Designing a nanobody against a bacterial peptidyl-prolyl isomerase

Our target is a bacterial peptidyl-prolyl cis-trans isomerase, with this sequence: MTQSVQPDSLVTLHYRIALENGQPLISTFEGTPATLQMGAGELLPSLERMLAGLPVGTHQQFTLAPEDAFGPYNPELVEHVKREHMPEEEIEAMTIMEFGAPDGTRYSGLVREINDAFAVVDFNHPLAGKTIRFEVDIIGVV

Our starting nanobody, numbered sequentially and not by an antibody scheme, is: QVQLVESGGGLVQAEGSLRLSCLVSGDVKIYWQMGWYRQAPGKQREFVARILIDGSTYYADSVRGRFTISKDNSKKTLYLQMGSLQPEDTAVYYCRLVSRGSYWGQGTQVTVSS

Predicted starting complex, target first:
């Protein structure tokens, strides 16, 4: 009986995530297929939704606007962070740094500008605002 | 684990050229940036060049115009094309990858003779 992806399926697939120009950011096609537990958060929810209902043997491409991929770019996530609150003493512009919240949560920010008082840090996901190509090849569903 | 392996270093005369390579292996799903750093004897490690996930590139002032960073995602390889090399470029060059942490290679020696 041909199987299709269900909300609790264990899916064996090849997939590729690429920029709009087709250049791959992540691809399994050059090696071993991935195994994905639906509902476990291993893939963005929006990308998981594209898999829902796909039968074994499906090979398909999706083009996702930022809203359906890594989210829109949000200018309000660009913040001024006092130099004393930066995670490291040596700060370089156009580098990504990890920040820690008091509750132990870790998150990343791109340092766009630095002056004597503060750094301008962009806390958007690095792919926020980007249109993404998502290619899948469904090999197995259990 | 992520492993970074540099190659392409060596001895070169001043004004010469070298191309460094950094092969990425292991279970890296998404990375935000890769770059090259260098450390000359008795000096602190310093930034050389950086490429972000969106393809944007940045260079230290001392190498701008002489060095070019690039990557080939299909080969999982980062490159540093070094031109117009000078003795002050002599250092161990390190590849760095930033994803859910920072990963460093073991380094490759570049020696520029006068």
């Amino acid at each position: 009986m041909t199987q299709s992806v269900q909300p609790d399926s264990l899916v064996t697939l090849h997939y590729r995530i690429a920029l709009e120009n087709g250049q791959p950011l992540i691809s399994t096609f050059e090696g071993t297929p991935a195994t994905l537990q639906m509902g476990a958060g291993e893939l963005l929810p929006s990308l998981e939704r594209m898999l829902a209902g796909l039968p074994v043997g499906t090979h398909q491409q999706f083009t996702l606007a930022p809203e359906d991929a890594f989210g829109p770019y949000n200018p309000e996530l660009v913040e001024h962070v006092k130099r004393e609150h930066m995670p490291e003493e040596e700060i370089e512009a156009m580098t990504i740094m990890e920040f820690g919240a008091p509750d132990g949560t870790r998150y990343s920010g791109l340092v766009r500008e630095i002056n004597d008082a503060f750094a301008v840090v962009d806390f958007n996901h690095p792919l926020a605002g980007k249109t993404i190509r998502f290619e899948v090849d469904i090999i197995g569903v259990v | 684990q992520v492993q970074l392996v540099e190659s392409g270093g060596g001895l070169v005369q001043a004004e010469g050229s070298l191309r460094l390579s950094c092969l990425v292996s292991g279970d890296v799903k998404i990375y935000w940036q890769m770059g090259w750093y260098r450390q000359a004897p008795g000096k602190q490690r310093e930034f050389v060049a950086r490429i972000l996930i969106d393809g944007s590139t940045y260079y230290a002032d001392s190498v701008r115009g002489r060095f070019t960073i690039s990557k080939d995602n299909s080969k999982k390889t980062l490159y540093l094309q070094m031109g117009s090399l000078q003795p002050e470029d002599t250092a161990v060059y390190y590849c760095r990858l930033v994803s859910r942490g920072s990963y460093w290679g073991q380094g490759t020696q570049v020696t520029v003779s006068s």

Every structure and outcome here is computed rather than measured, with each effect obtained by comparing predicted interfaces.

We begin with Q33F+G101D, in the nanobody's CDR1 and CDR3. The predicted affinity conferred by this pair trails that of the parent sequence, meaning the best design so far, which for now is the starting one. An amide becomes an aromatic ring, and a flexible glycine becomes an acid. Neither design can be placed reliably on the target, so contacts cannot explain the difference, and we keep the starting sequence.

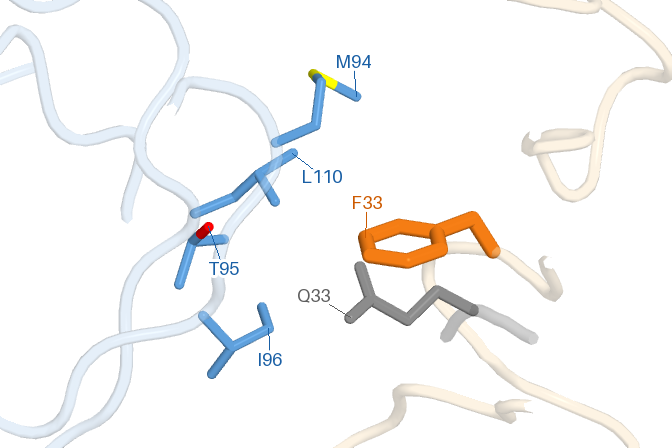
Binder replacement Q33F is shown with target residues M94, T95, I96 and L110, the old side chain in gray, the new one in orange and the target's residues in blue. These views use one predicted model apiece and draw its polar contacts as dashes; a bond that most other predictions lack is treated as absent in the text.

Consider S102T, in CDR3. Relative to the parent sequence, the predicted affinity of this binder is raised. The nanobody now takes up a definite position, with a backbone hydrogen bond between its T102 and the target's E98. The extra methyl group makes no evident contact, so threonine's branched side chain may help indirectly, by steadying the loop. We carry S102T forward.

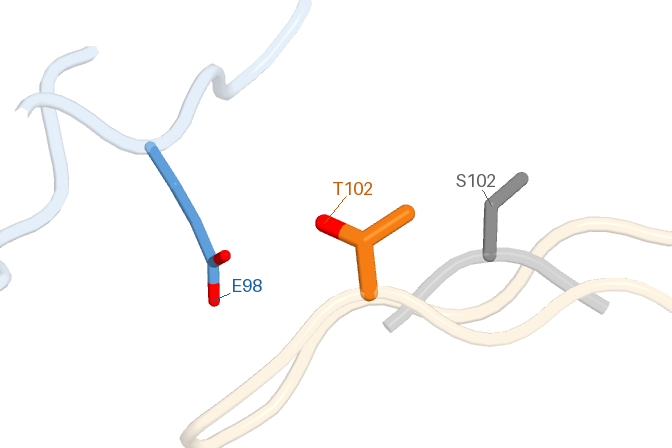
Binder replacement S102T is shown with target residue E98.

Next comes D54V, in CDR2: a far worse binder, by prediction. The binder's aspartate only brushes the target's L19 and K130, yet with valine there is no longer a dependable model of the complex. Such light contacts do not explain so large a loss. Aspartate often stabilizes turns where valine fits poorly, so the cause may lie in the shape of the loop. D54 stays.

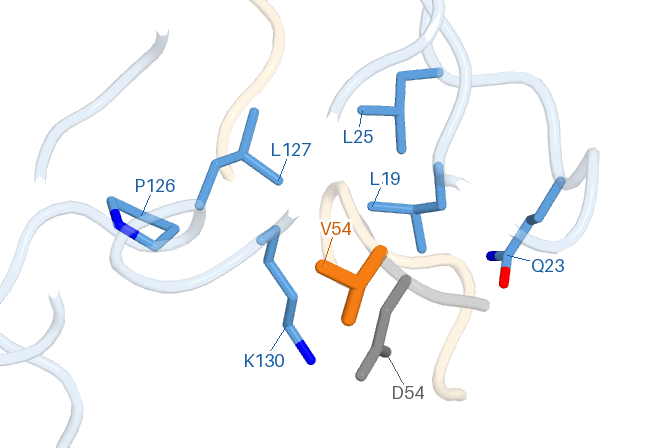
Binder replacement D54V is shown with target residues including L19, L127 and K130.

In round four, the modelled affinity conferred by R96L, in CDR3, falls far below that of the parent sequence. The binder's arginine hydrogen bonds to the target's T95 and to the backbone of its I96. Leucine's side chain can donate no hydrogen bond, and the variant finds no settled position. We can infer that this stretch of target strand suits a long polar partner, and R96 stays.

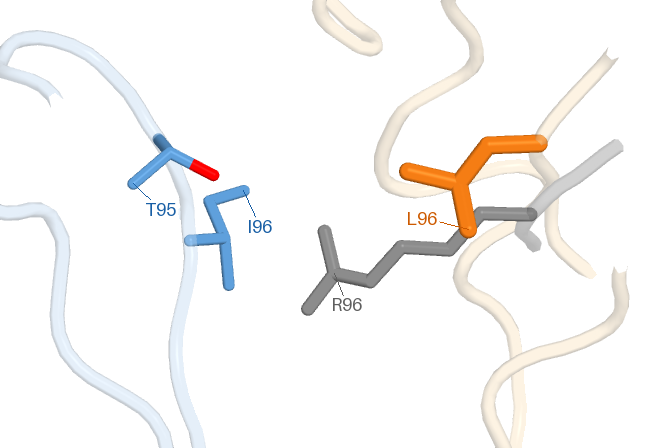
Binder replacement R96L is shown with target residues T95 and I96.

Now consider I30L+Y58M, in CDR1 and CDR2. Relative to the parent sequence, predicted affinity is greatly lowered. Beforehand, the binder's I30 rests against the target's I26, and its Y58 against the target's M94; afterwards, the placement is too uncertain to read. Both new residues are hydrophobic, which suggests that shape matters too, though we cannot say which replacement does the damage. Neither is kept.

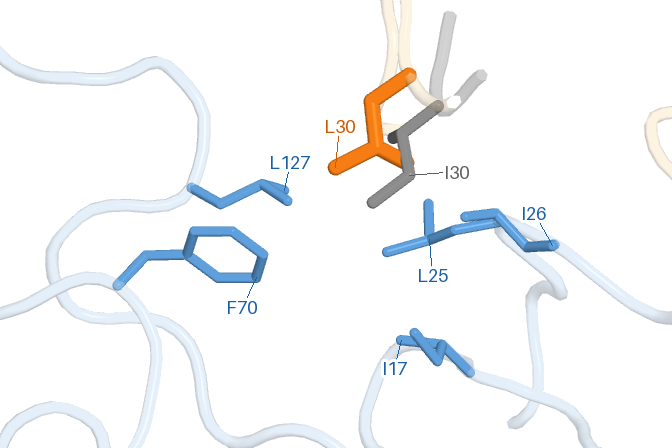
Binder replacement I30L is shown with target residues I17, L25, I26, F70 and L127.

Then I30V+G101Y: a much worse binder in the prediction, with no reliable arrangement on the target. Valine shortens the binder side chain that meets the target's I26, while tyrosine puts a large ring where glycine just grazes the target's E98. Lost packing, a crowded CDR3 or both could be responsible. The parent sequence stands.

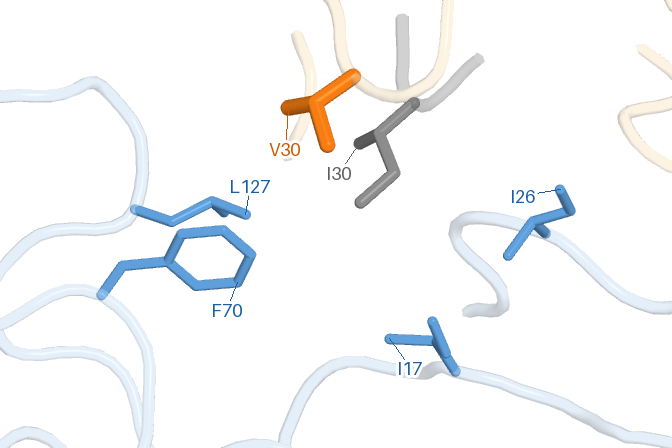
Binder replacement I30V is shown with target residues I17, I26, F70 and L127.

In round seven, the computed affinity conferred by W32Q, in CDR1, trails that of the parent sequence by a wide margin. The binder's tryptophan lies against the target's P126, a familiar pairing of an aromatic face with a proline ring. With glutamine, the complex becomes poorly defined. Since this replacement comes alone, we can reasonably infer that a flexible polar side chain does not suit this spot, and we drop it.

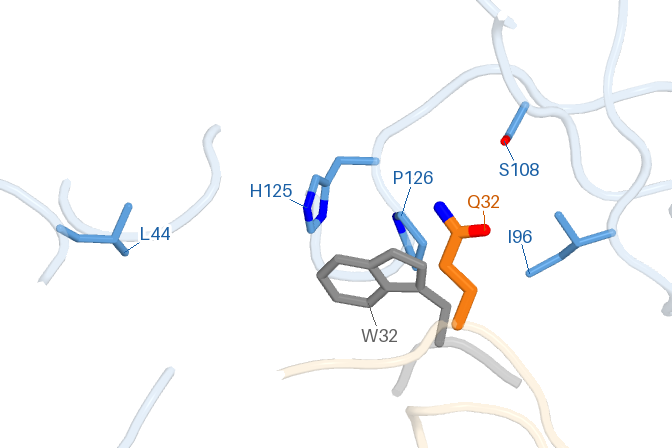
Binder replacement W32Q is shown with target residues including I96, H125 and P126.

Take Q33V+R50I, in CDR1 and CDR2. Relative to the parent sequence, the expected affinity is sharply lowered. The binder's Q33 lies along the target's T95 and I96 and hydrogen bonds to the backbone of M94 and I96. The binder's R50 forms a salt bridge with the target's E92, hydrogen bonds to its T95 and the backbone of A93 and M94, and packs along the same stretch. Valine and isoleucine side chains can supply none of that polar bonding, a likely reason the variant has no stable placement. We keep neither.

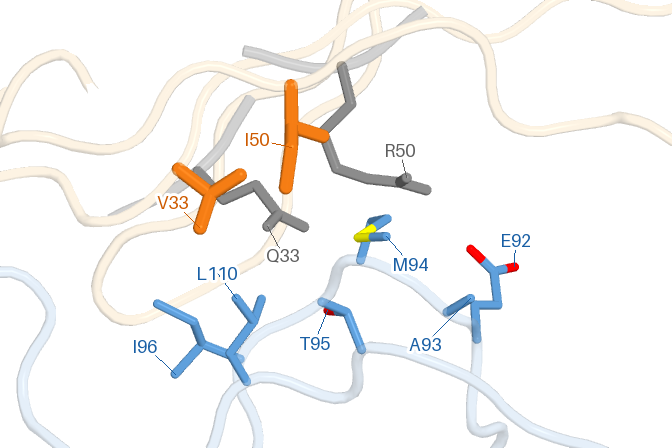
Binder replacements R50I and Q33V are shown with target residues E92 through I96 and L110.

Round nine is W32F: a better binder, as modelled. Where the binder's tryptophan packs against the target's P126, phenylalanine reaches H125, P126 and L127. Set this beside the glutamine result, and the position appears to favor an aromatic ring, with the smaller ring fitting this target loop more snugly. W32F joins S102T in the parent sequence.

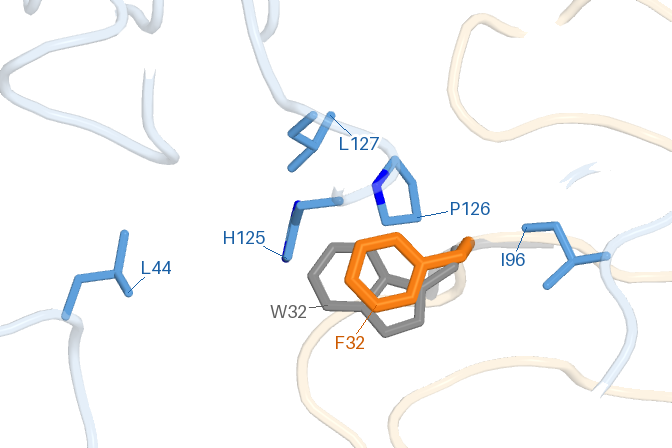
Binder replacement W32F is shown with target residues including H125, P126 and L127.

The predicted affinity conferred by K29W, also in CDR1, roughly equals that of the parent sequence. The binder's lysine only skims the target's L25 and I26, whereas tryptophan settles against its L44 and F70. The binder's I30 also gains packing with the target's L25, but the backbone hydrogen bond between binder T102 and target E98 disappears. The gains and the loss may cancel, and the parent sequence keeps its lysine.

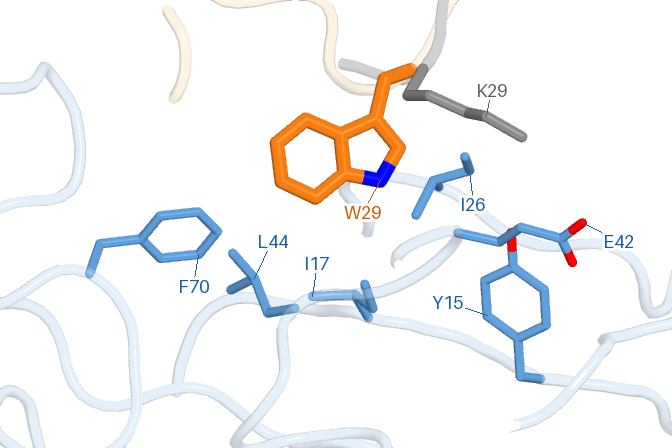
Binder replacement K29W is shown with target residues including I26, L44 and F70.

Consider G55Y+R96K, in CDR2 and CDR3. Relative to the parent sequence, modelled affinity is greatly lowered. The binder's glycine hardly meets the target's Q23, while tyrosine packs against it and hydrogen bonds to the backbone of the target's P24. Lysine, however, loses the arginine's hydrogen bonds and merely brushes the target's T95.

The effects spread. The binder's Q33 trades its hydrogen bond to the target's M94 backbone for one to T95, and its Y37 gains packing with the target's E92. Meanwhile binder F32 loses target L127, and binder T102 loses its bond to target E98. Given the earlier R96L result, lysine is the likelier culprit, which would mean that positive charge alone cannot stand in for arginine's hydrogen-bonding geometry. The pair is set aside.

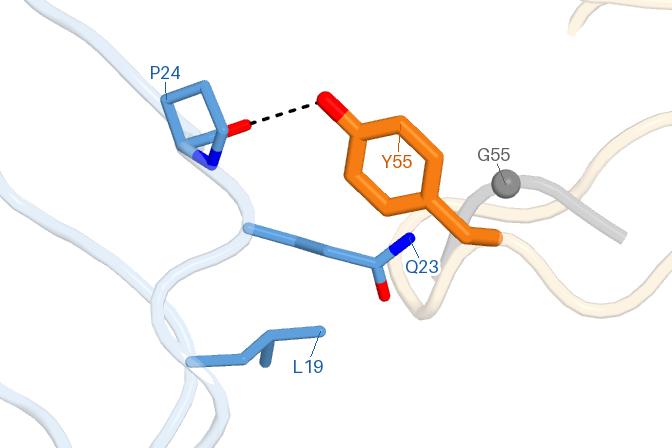
Binder replacement G55Y is shown with target residues L19, Q23 and P24.

Next, V28T+I53V, in CDR1 and CDR2: a better binder, by prediction. The binder's V28 has no consistent contact, and threonine only lightly meets the target's I26. At binder position 53, isoleucine packs against the target's L25 and L127, and valine retains just L127. Notice, though, that the binder's I30 now packs against both leucines. Perhaps the smaller valine lets CDR1 sit closer, but neither replacement can be credited alone. Both go forward.

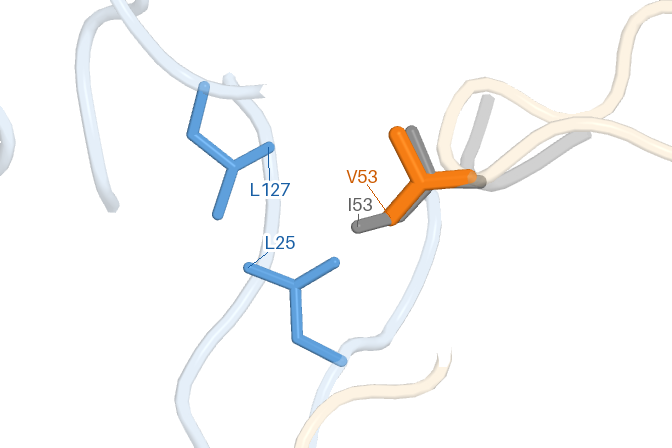
Binder replacement I53V is shown with target residues L25 and L127.

The computed affinity conferred by Q33W+D54H lags far behind that of the parent sequence. In the parent sequence, the binder's Q33 hydrogen bonds to the backbone of the target's M94 and I96, and its D54 has a backbone hydrogen bond with the target's N21. The variant cannot be positioned with any certainty. Tryptophan may be too bulky for glutamine's place, and histidine may disturb the CDR2 turn, as we suspected of valine. Neither is retained.

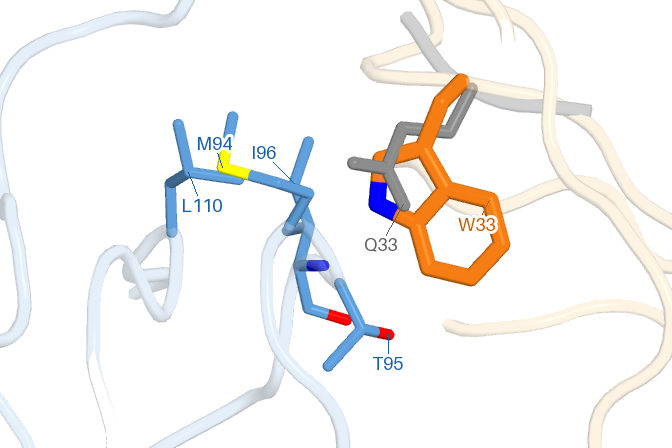
Binder replacement Q33W, laid onto the earlier design's pose, is shown with target residues M94, T95, I96 and L110.

Consider R96L again, now in a background that includes W32F and V28T+I53V. Relative to the parent sequence, predicted affinity is once more greatly lowered. The arginine's hydrogen bonds to the target's T95 and I96 backbone go, and so does any well-defined complex. The improvements elsewhere apparently cannot compensate, and R96 stays.

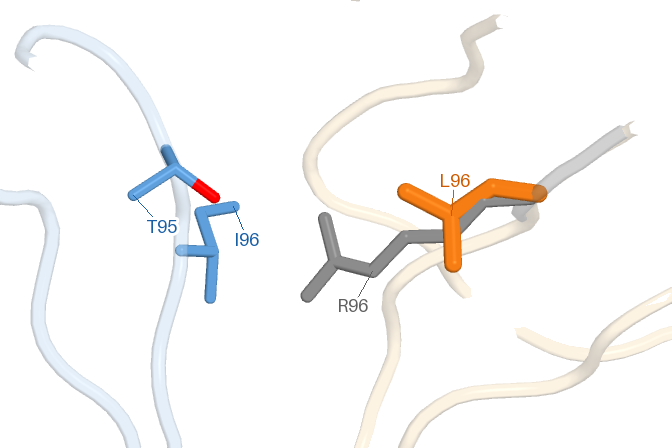
Binder replacement R96L, laid onto the earlier design's pose, is shown with target residues T95 and I96.

Round fifteen is K29W+G55Y: a better binder, as computed. The binder's lysine scarcely reaches the target's I26, but tryptophan nestles against its I17, I26 and L43, a different hydrophobic set from that in round ten. Tyrosine again turns glycine's faint contact with the target's Q23 into packing, and adds a hydrogen bond to the P24 backbone. The target's T95 now hydrogen bonds to the binder's Q33 in place of its R96.

We have met both replacements before. K29W alone made little difference in an earlier background, so the gain could come from tyrosine, from the reseated tryptophan or from both. The result also strengthens our suspicion of R96K in round eleven. We carry the pair forward.

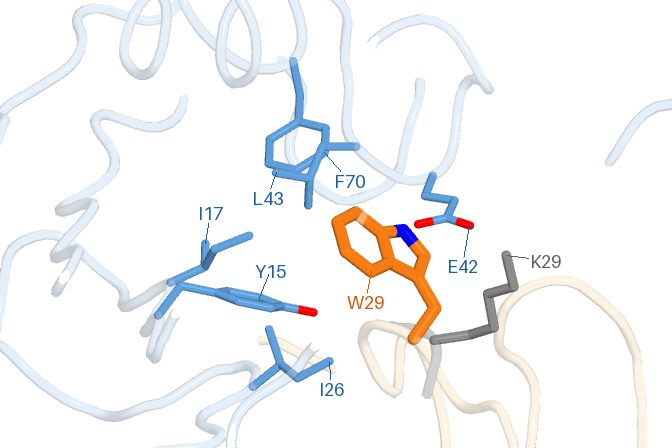
Binder replacement K29W is shown with target residues including I17, I26 and L43.

The expected affinity conferred by I30F+R50L falls far short of that of the parent sequence. Phenylalanine keeps the isoleucine's contacts with the target's L25, I26, F70 and L127 and adds I17, but the binder's neighboring W29 loses the target's I17 and L43, perhaps through crowding. Leucine at binder position 50 packs only against the target's M94, giving up the E92 salt bridge and all the arginine's hydrogen bonds. Binder Q33 also loses its bond to target T95. A new salt bridge from binder D54 to target K130 seems not to repay these losses, and we discard the pair.

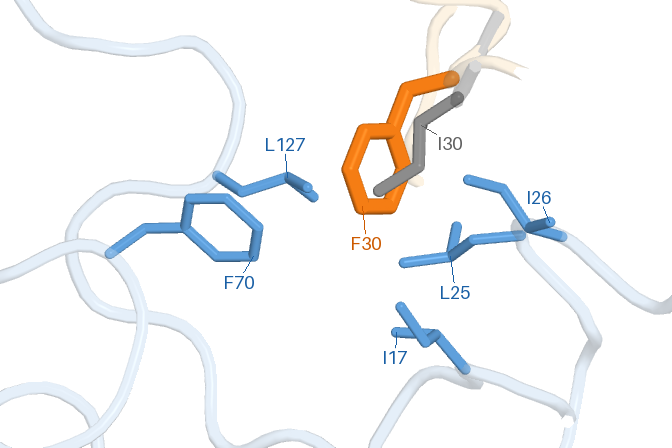
Binder replacement I30F is shown with target residues I17, L25, I26, F70 and L127.

Now take I30P+V53S. Relative to the parent sequence, modelled affinity is steeply lowered. The binder's I30 fits among the target's L25, I26, F70 and L127, whereas proline just grazes L127. The binder's V53 presses on that same leucine, whereas serine makes only glancing contacts with the target's L19, L25, P126 and L127. The binder's R50 also loses its hydrogen bond to the target's M94 backbone. Both replacements withdraw nonpolar surface from a hydrophobic patch, a plausible cause of the drop, and neither is kept.

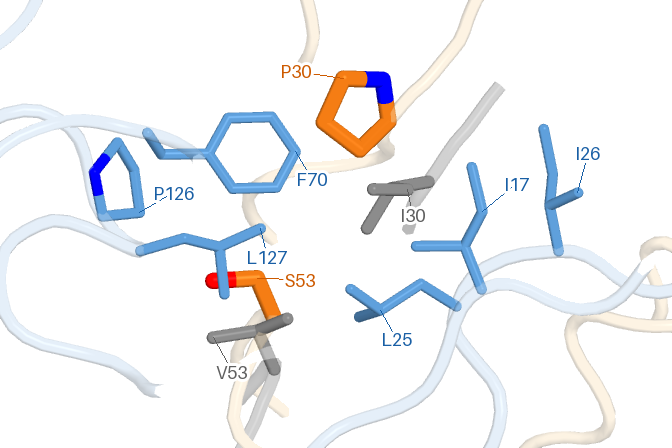
Binder replacements I30P and V53S are shown with target residues including L25, I26, F70 and L127.

Then L52F+V53T, both in CDR2: a worse binder, by prediction. The binder's L52 hardly reaches the target's M94, while phenylalanine packs against M94 and L110. Threonine, though, exchanges valine's packing against the target's L127 for light contact with L25 and L127. Hydrogen bonds from binder Q33 to target T95 and from binder Y55 to the target's P24 backbone also vanish. A hydroxyl may be unwelcome among these leucines, or the larger ring may shift the binder. The parent sequence is unchanged.

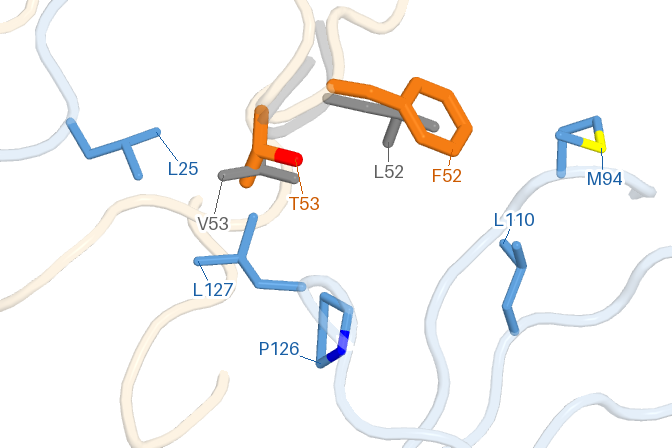
Binder replacements V53T and L52F are shown with target residues L25, M94, L110, P126 and L127.

The best design overall is therefore the one from round fifteen, carrying V28T+K29W+W32F+I53V+G55Y+S102T. It is predicted to bind far better than the starting nanobody, through a confidently modelled interface.

Its sequence is: QVQLVESGGGLVQAEGSLRLSCLVSGDTWIYFQMGWYRQAPGKQREFVARILVDYSTYYADSVRGRFTISKDNSKKTLYLQMGSLQPEDTAVYYCRLVSRGTYWGQGTQVTVSS

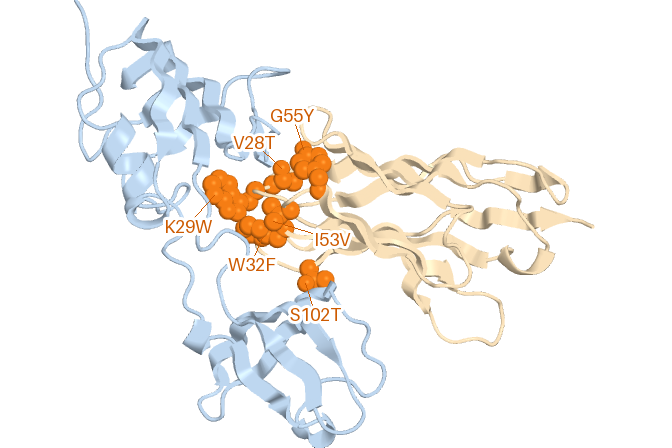
The whole final complex is shown with the target in pale blue, the binder in pale orange and the side chains that differ from the start as orange spheres.

So what does this target want from a binder? Along the target's E92 to I96, the predictions favor long polar side chains that can hydrogen bond to exposed backbone: glutamine at binder position 33 and arginine at 50 and 96, with R50 also pairing with the target's E92. Around them, the binder's Y37 and F47 meet the target's E92, its Y58 meets the target's M94, and its V98 meets the target's I96. The evidence is firmest for R96, since Q33 and R50 are only ever replaced alongside another residue.

Over the target's hydrophobic surface, which includes I17, L25, I26, L43, F70, P126 and L127, the predictions favor nonpolar side chains of well-matched size: isoleucine at binder position 30, phenylalanine at 32 and, within the pairs tested, tryptophan at 29 and valine at 53. Nearby, they favor designs with tyrosine at binder position 55, reaching the target's Q23 and P24, and with D54 and T102, which may support loop shape.

The predictions argue against putting hydrophobic residues in place of the binder's polar anchors, treating lysine as equivalent to arginine at 96, introducing polar side chains at 32 or 53, and reshaping position 30, although several of these warnings rest on paired replacements. What they favor is closer hydrophobic packing that preserves the hydrogen-bond network along the target's strand.